# Reading a minibinder interface on ribonuclease VapC

The target, bacterial ribonuclease VapC: MIVLLASTVLIDVLRARANRRAQLAELVEGGHTLATTALNIGEVYAGMRPGEEAKTEAFLSGLECYPITAAIARRAGSLKGKWAQKGRTLTLADMLVAATALEHDLTLMTDNRKDFPVAGLHLLP

The starting design, a 66-residue minibinder: MSEKKKKKRRLIEVLRRKKEIYDRKGRSRAAKREVLKALLDFLIEFDDDDDDDNYDEDEELDELLR

Backbone model:
Amino acid sequence: MIVLLASTVLIDVLRARANRRAQLAELVEGGHTLATTALNIGEVYAGMRPGEEAKTEAFLSGLECYPITAAIARRAGSLKGKWAQKGRTLTLADMLVAATALEHDLTLMTDNRKDFPVAGLHLLP
Amino acid sequence: MSEKKKKKRRLIEVLRRKKEIYDRKGRSRAAKREVLKALLDFLIEFDDDDDDDNYDEDEELDELLR
Repeated sequence: MIVLLASTVLIDVLRARANRRAQLAELVEGGHTLATTALNIGEVYAGMRPGEEAKTEAFLSGLECYPITAAIARRAGSLKGKWAQKGRTLTLADMLVAATALEHDLTLMTDNRKDFPVAGLHLLP
Repeated sequence: MSEKKKKKRRLIEVLRRKKEIYDRKGRSRAAKREVLKALLDFLIEFDDDDDDDNYDEDEELDELLR
């Protein structure tokens, strides 16, 4: 399967948190593909600390990268607007990632299942 | 040289070899996964290591990843 990694998961790998390095190594050994979106790459670089440059570039370059297309953006906006009408504000960033997973039938790995109340979205903890 | 430093050198060599295969053999997704696995294995063992004996290996890794 193709596993789409949310930004917090990427940061967990880079900072040795939540046993994510071992978890992802097992997925790769099992023949699974790891991916992220162009948005998540941008978020990781925005939060990058001094000294993390080489490992950040190496890790992210090893992932498949999905672009944020206009179709994905339209779907993300609709998801966010639907929940806003119900009184709940979800971030556009999270909905762009969710829409990417839906458009490409990916499984999303995230620490924050509650931020992804999206029908048809497959989540992995 | 310490056993830990020997293991670090071995993991860097594995990473180099997988990267060379990836770069030479059409950059297949399978070869890319091998590079990613080798990187994750290295990070699990050595990324938070404050051992000054590892300076040469860290520089070598940086050059490999450019």

The site lay mostly on target helices, with a nonpolar patch (L24, A25, V28, L34, A58, F59) bordered by charged R21, E29, K55 and E64. Binder helix 2 laid L36, L39 and L40 across the patch, while helix 3 met target A54 and A58. All structures and outcomes here were computed, not measured.

## Helix 2 and its neighbors

Round 1 applied K5E, L11K and D58N, with no predicted change in binding, so the start remained the running best. The helix 1 positions, 5 and 11, stayed off the target. Binder N58 gained a hydrogen bond to the backbone of target G51, to no evident benefit.

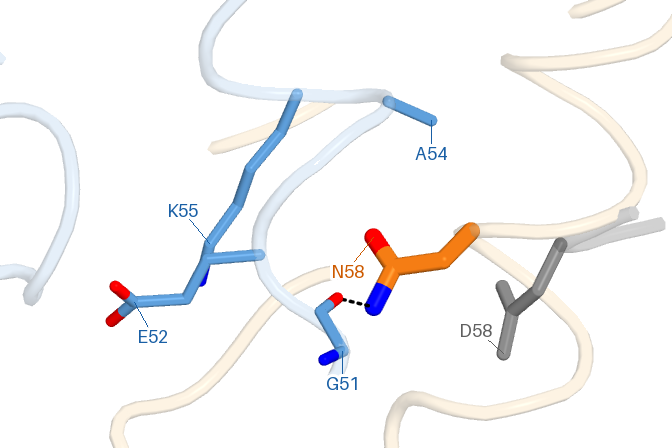
D58N near target G51, E52, A54 and K55, with the old binder overlaid on the new pose (old side chain gray, new orange, target blue). Each close-up shows one of several predicted models, with close polar atoms joined by dashes; some don't hold up in repeat predictions, and the text doesn't count them.

Round 2, L40I, was expected to hurt and was dropped. Isoleucine kept target L24 and A25 and added R21, but lost F59. Branching nearer the backbone probably shortened its reach into the patch.

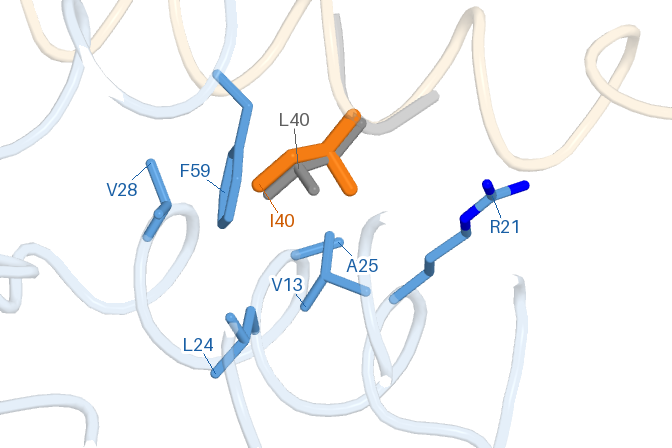
L40I among target R21, L24, A25 and F59.

Round 3 paired F46M with D62L for a predicted gain, giving a new running best. Binder M46 grazed target R21, and L62 met target A54 as aspartate had. Leucine plausibly suited that methyl group better than a charge did, though neither edit was tested alone.

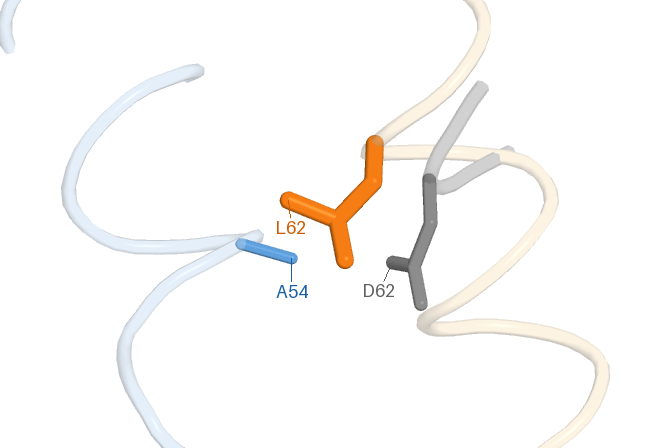
D62L beside target A54.

Round 4 combined K37M, L61M and L62Y, was computed to be unfavorable, and was discarded. Methionine at 37 gave up a salt bridge to target E29. Binder position 61 lost target A54 and K55, although Y62 touched both. Either loss could have contributed.

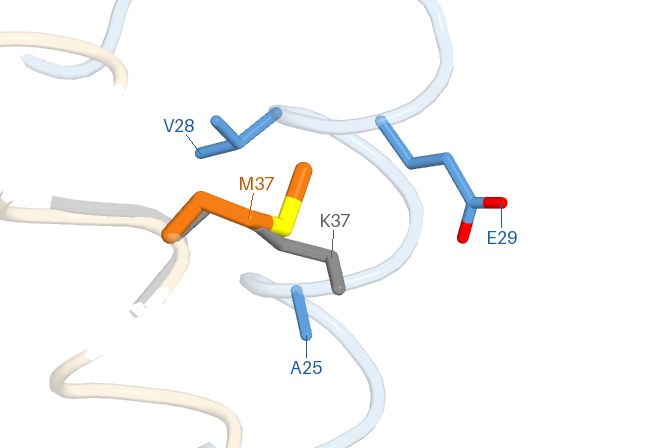
K37M near target A25, V28 and E29.

Round 5, L40F, left predicted affinity about level and was not kept. The ring retained target F59 and added R21, V28 and L34, but binder L36 lost F59. The larger side chain may have gained surface at its neighbor's expense.

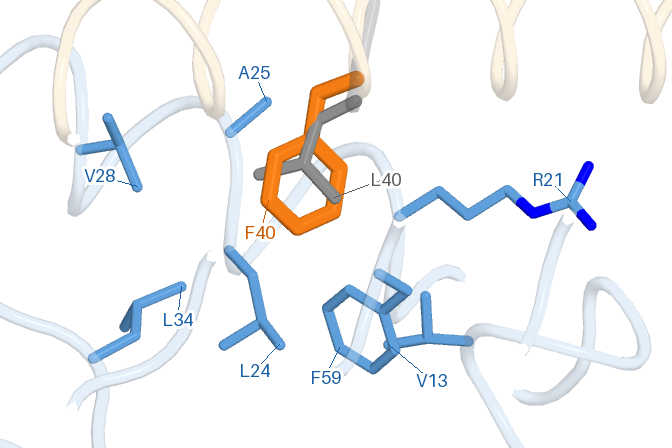
L40F among target R21, L24, V28, L34 and F59.

## The rim of the patch and helix 3

Round 6, Y55F, was computed to be neutral, leaving the running best unchanged. Neither ring held a steady target contact, so the hydroxyl apparently mattered little in this design.

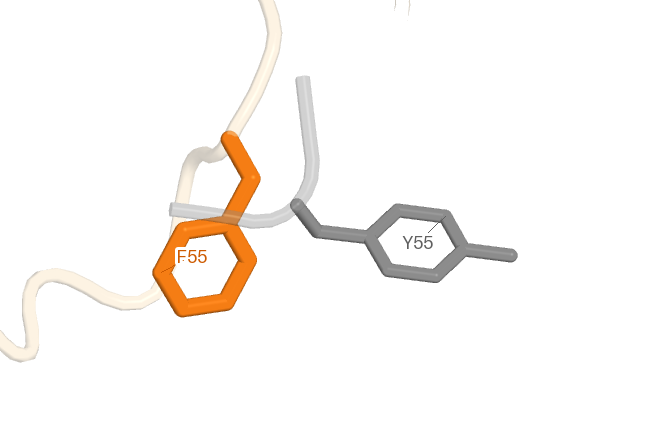
Y55F, with no target residue near enough to draw.

Round 7 introduced K32A, K37R and L43N, a large predicted loss that was rejected. Previously, binder K32 had bonded to target E64 and the L63 backbone, K37 had paired with target E29, and L43 had held target R21 through its side chain and backbone. The variant could not be placed reliably, so its contacts and each edit's share stayed unknown.

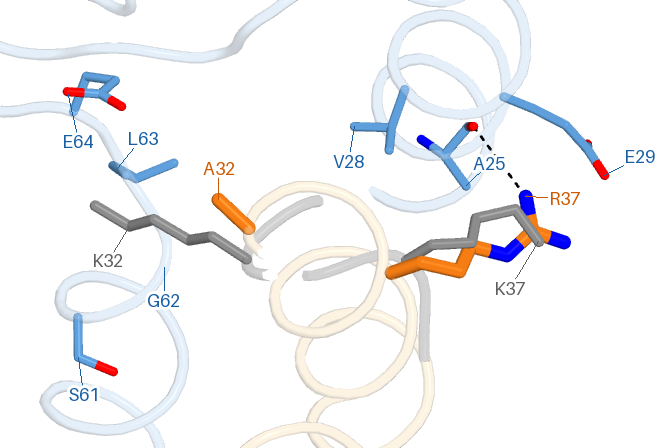
K37R and K32A with target V28, E29, G62, L63 and E64.

Round 8, with S28T, K37L and D56A, was predicted to bind more tightly and became the running best. Binder L37 gave up the salt bridge but lay against target A25, V28 and E29, while positions 28 and 56 stayed off the target. Binder R33 and Y55 also gained hydrogen bonds to the target backbone. The E29 charge pair thus seemed dispensable, though no single edit could be credited.

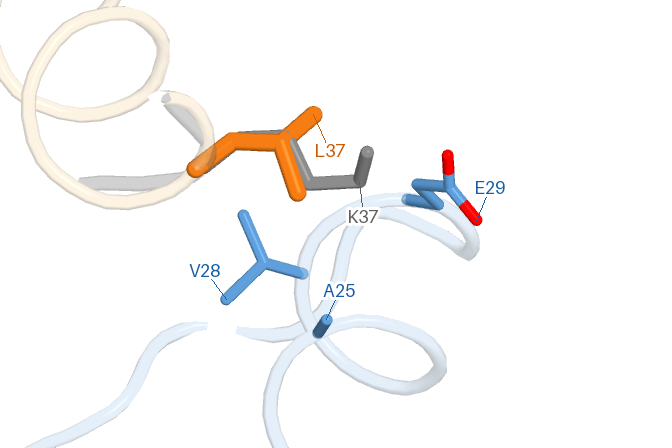
K37L near target A25, V28 and E29.

Round 9 brought D58L, L61I and L64I, which were expected to enhance affinity and were carried forward. None of these positions had held a steady contact in the running best. Now L58 leaned on target K55 and I61 brushed target A58, while I64 stayed clear. Lysine's long hydrocarbon stem can accommodate a leucine, which may explain part of the result.

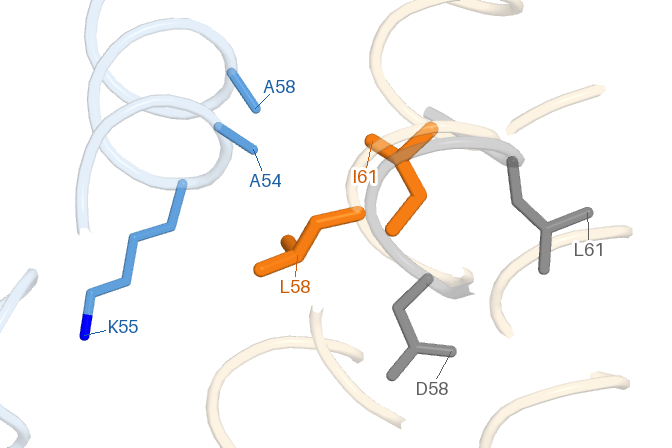
D58L and L61I near target A54, K55 and A58, with the old binder overlaid on the new pose.

## Along the face of helix 2

Round 10 tried L36V, D48P and E59L, was predicted to bind far more weakly, and was dropped. The shorter V36 kept target V28 and G62 but lost L34, F59 and L63. Proline at 48 touched target A16 but forfeited salt bridges to R21 and K55. Binder L59 reached target E57 and A58, apparently too little compensation.

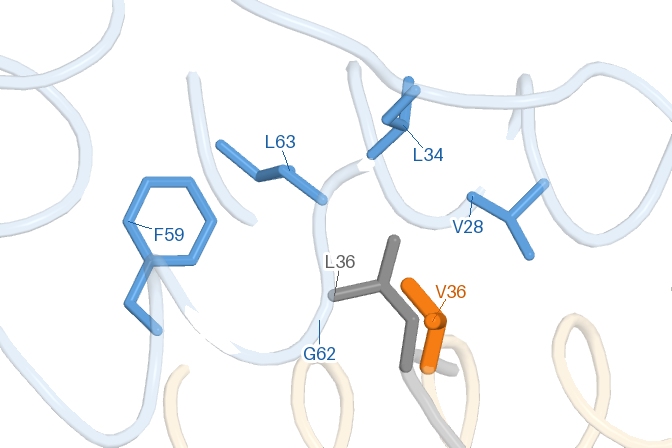
L36V among target V28, L34, F59, G62 and L63.

Round 11, D41Y with L43E, was expected to hurt greatly and was discarded. Binder D41 had only skimmed target A25, whereas L43 had rested against target R21. No dependable binding arrangement emerged. As in round 7, a polar residue had replaced L43, which suggested a need for nonpolar bulk there without isolating it.

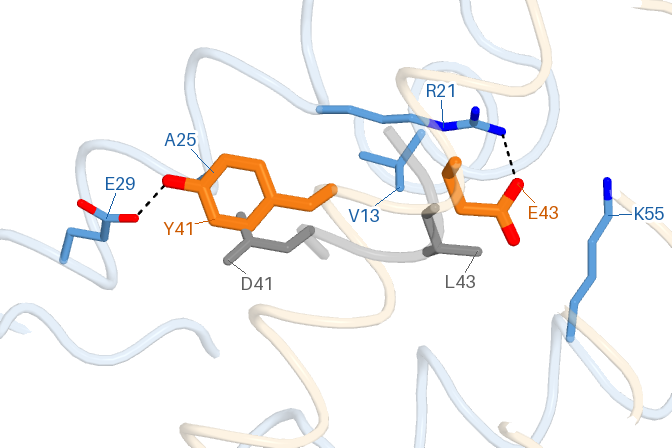
L43E and D41Y with target V13, R21, A25, E29 and K55.

Round 12 joined R33P to I44L, was computed to be strongly unfavorable, and was not kept. Binder position 44 still met target R21 and A22. Binder R33 had contacted target V28, G31 and T33, but proline only grazed V28. Lacking a backbone amide hydrogen, proline may also have disturbed helix 2.

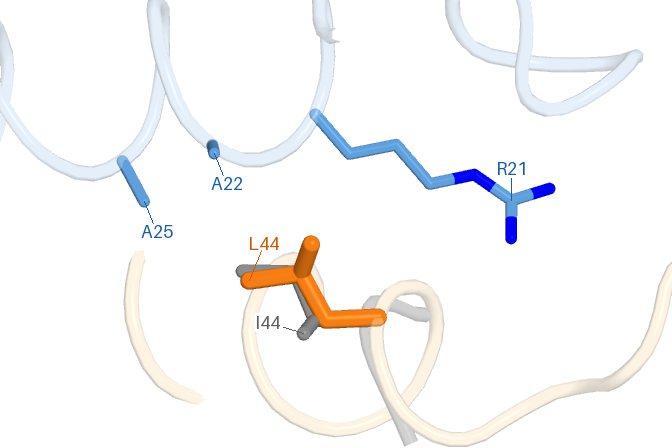
I44L beside target R21, A22 and A25.

## The acidic loop and its surroundings

Round 13, D52P, was expected to help and became the running best. Neither residue held a target contact, so direct contacts did not explain the gain. Proline may have stiffened the loop, where binder D48 now touched target A16.

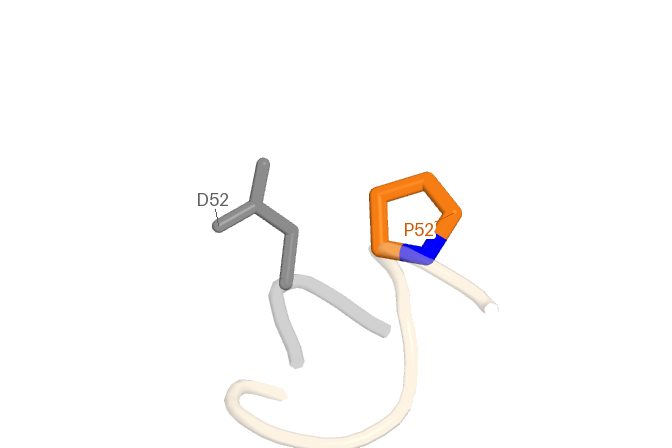
D52P, with no target residue near enough to draw.

Round 14 made L37R, P52D and L58D, a large predicted loss, and was rejected. Binder R37 restored a salt bridge to target E29, but position 58 lost target K55 and position 52 remained out of contact. The charge pair evidently could not offset the removal of the leucines and proline.

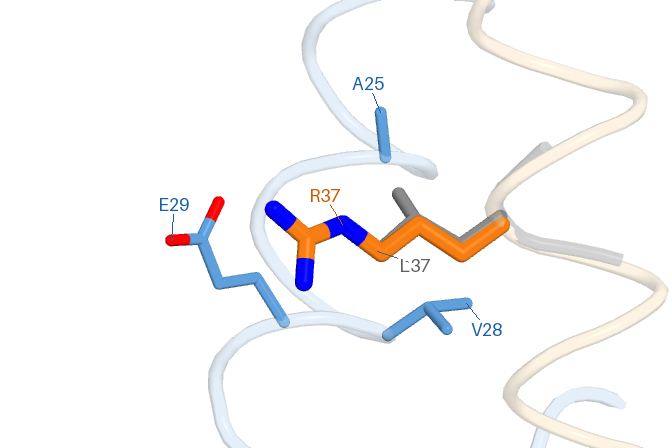
L37R near target A25, V28 and E29.

Round 15, with K6R, M46F and N54I, was expected to reduce affinity sharply and was dropped. Binder positions 6 and 54 stayed off the target, and 46 still grazed target R21, so the edited sites explained little. Elsewhere, binder K32 lost its hydrogen bond to the target L63 backbone, perhaps reflecting a shifted fit.

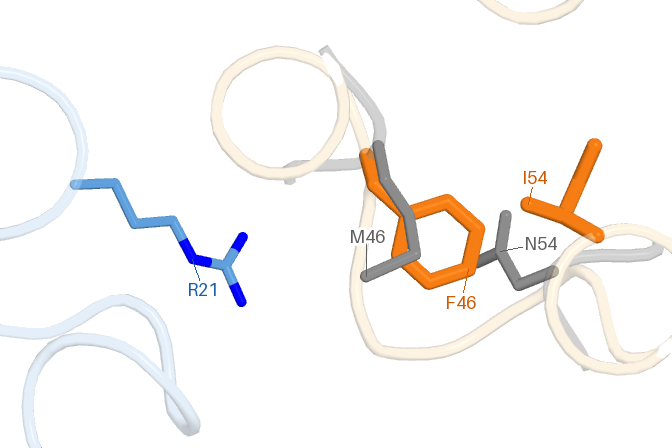
M46F and N54I with target R21.

Round 16, D48T, was predicted to bind more weakly and was not kept. Aspartate had touched target A16 and formed salt bridges with R21 and K55, whereas threonine held no steady contact. This lone edit suggested that negative charge mattered beside those basic residues.

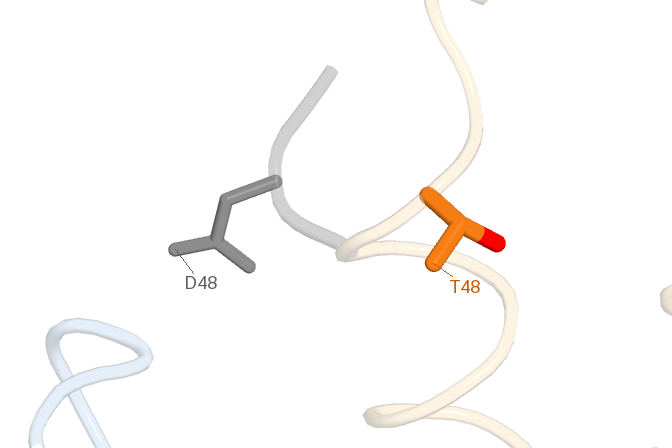
D48T, with the old binder overlaid on the new pose and no target residue near enough to draw.

## The interface as a whole

The overall best came from round 13 and was predicted to bind far more tightly than the start. It carried S28T, K37L, F46M, D52P, D56A, D58L, L61I, D62L and L64I.

Its sequence: MSEKKKKKRRLIEVLRRKKEIYDRKGRTRAAKREVLLALLDFLIEMDDDDDPDNYAELEEILEILR

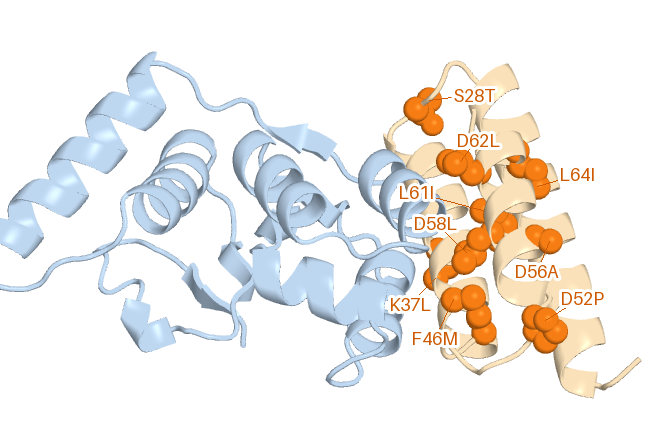
The final complex, with the target pale blue, the binder pale orange and side chains that differ from the start as orange spheres.

The predictions favored a nonpolar face on binder helix 2: L36, L39 and L40 around target F59, L37 beside target A25, and L43 and I44 against target R21. Position 40 tolerated phenylalanine but fared worse with isoleucine. On helix 3, they favored leucines at 58, 62 and 65 along target A54 to A58, although the support came from grouped edits and an unedited L65.

At the rim, the favored design matched charges, with binder K32 at target E64, binder D48 at target R21 and K55, and binder R66 at target E57. Proline was expected to help at loop position 52. The clearest things to avoid were isoleucine at 40 and loss of the acid at 48. Grouped edits also cautioned against shortening L36, making L43 polar, and placing arginine at 37 or proline in helix 2.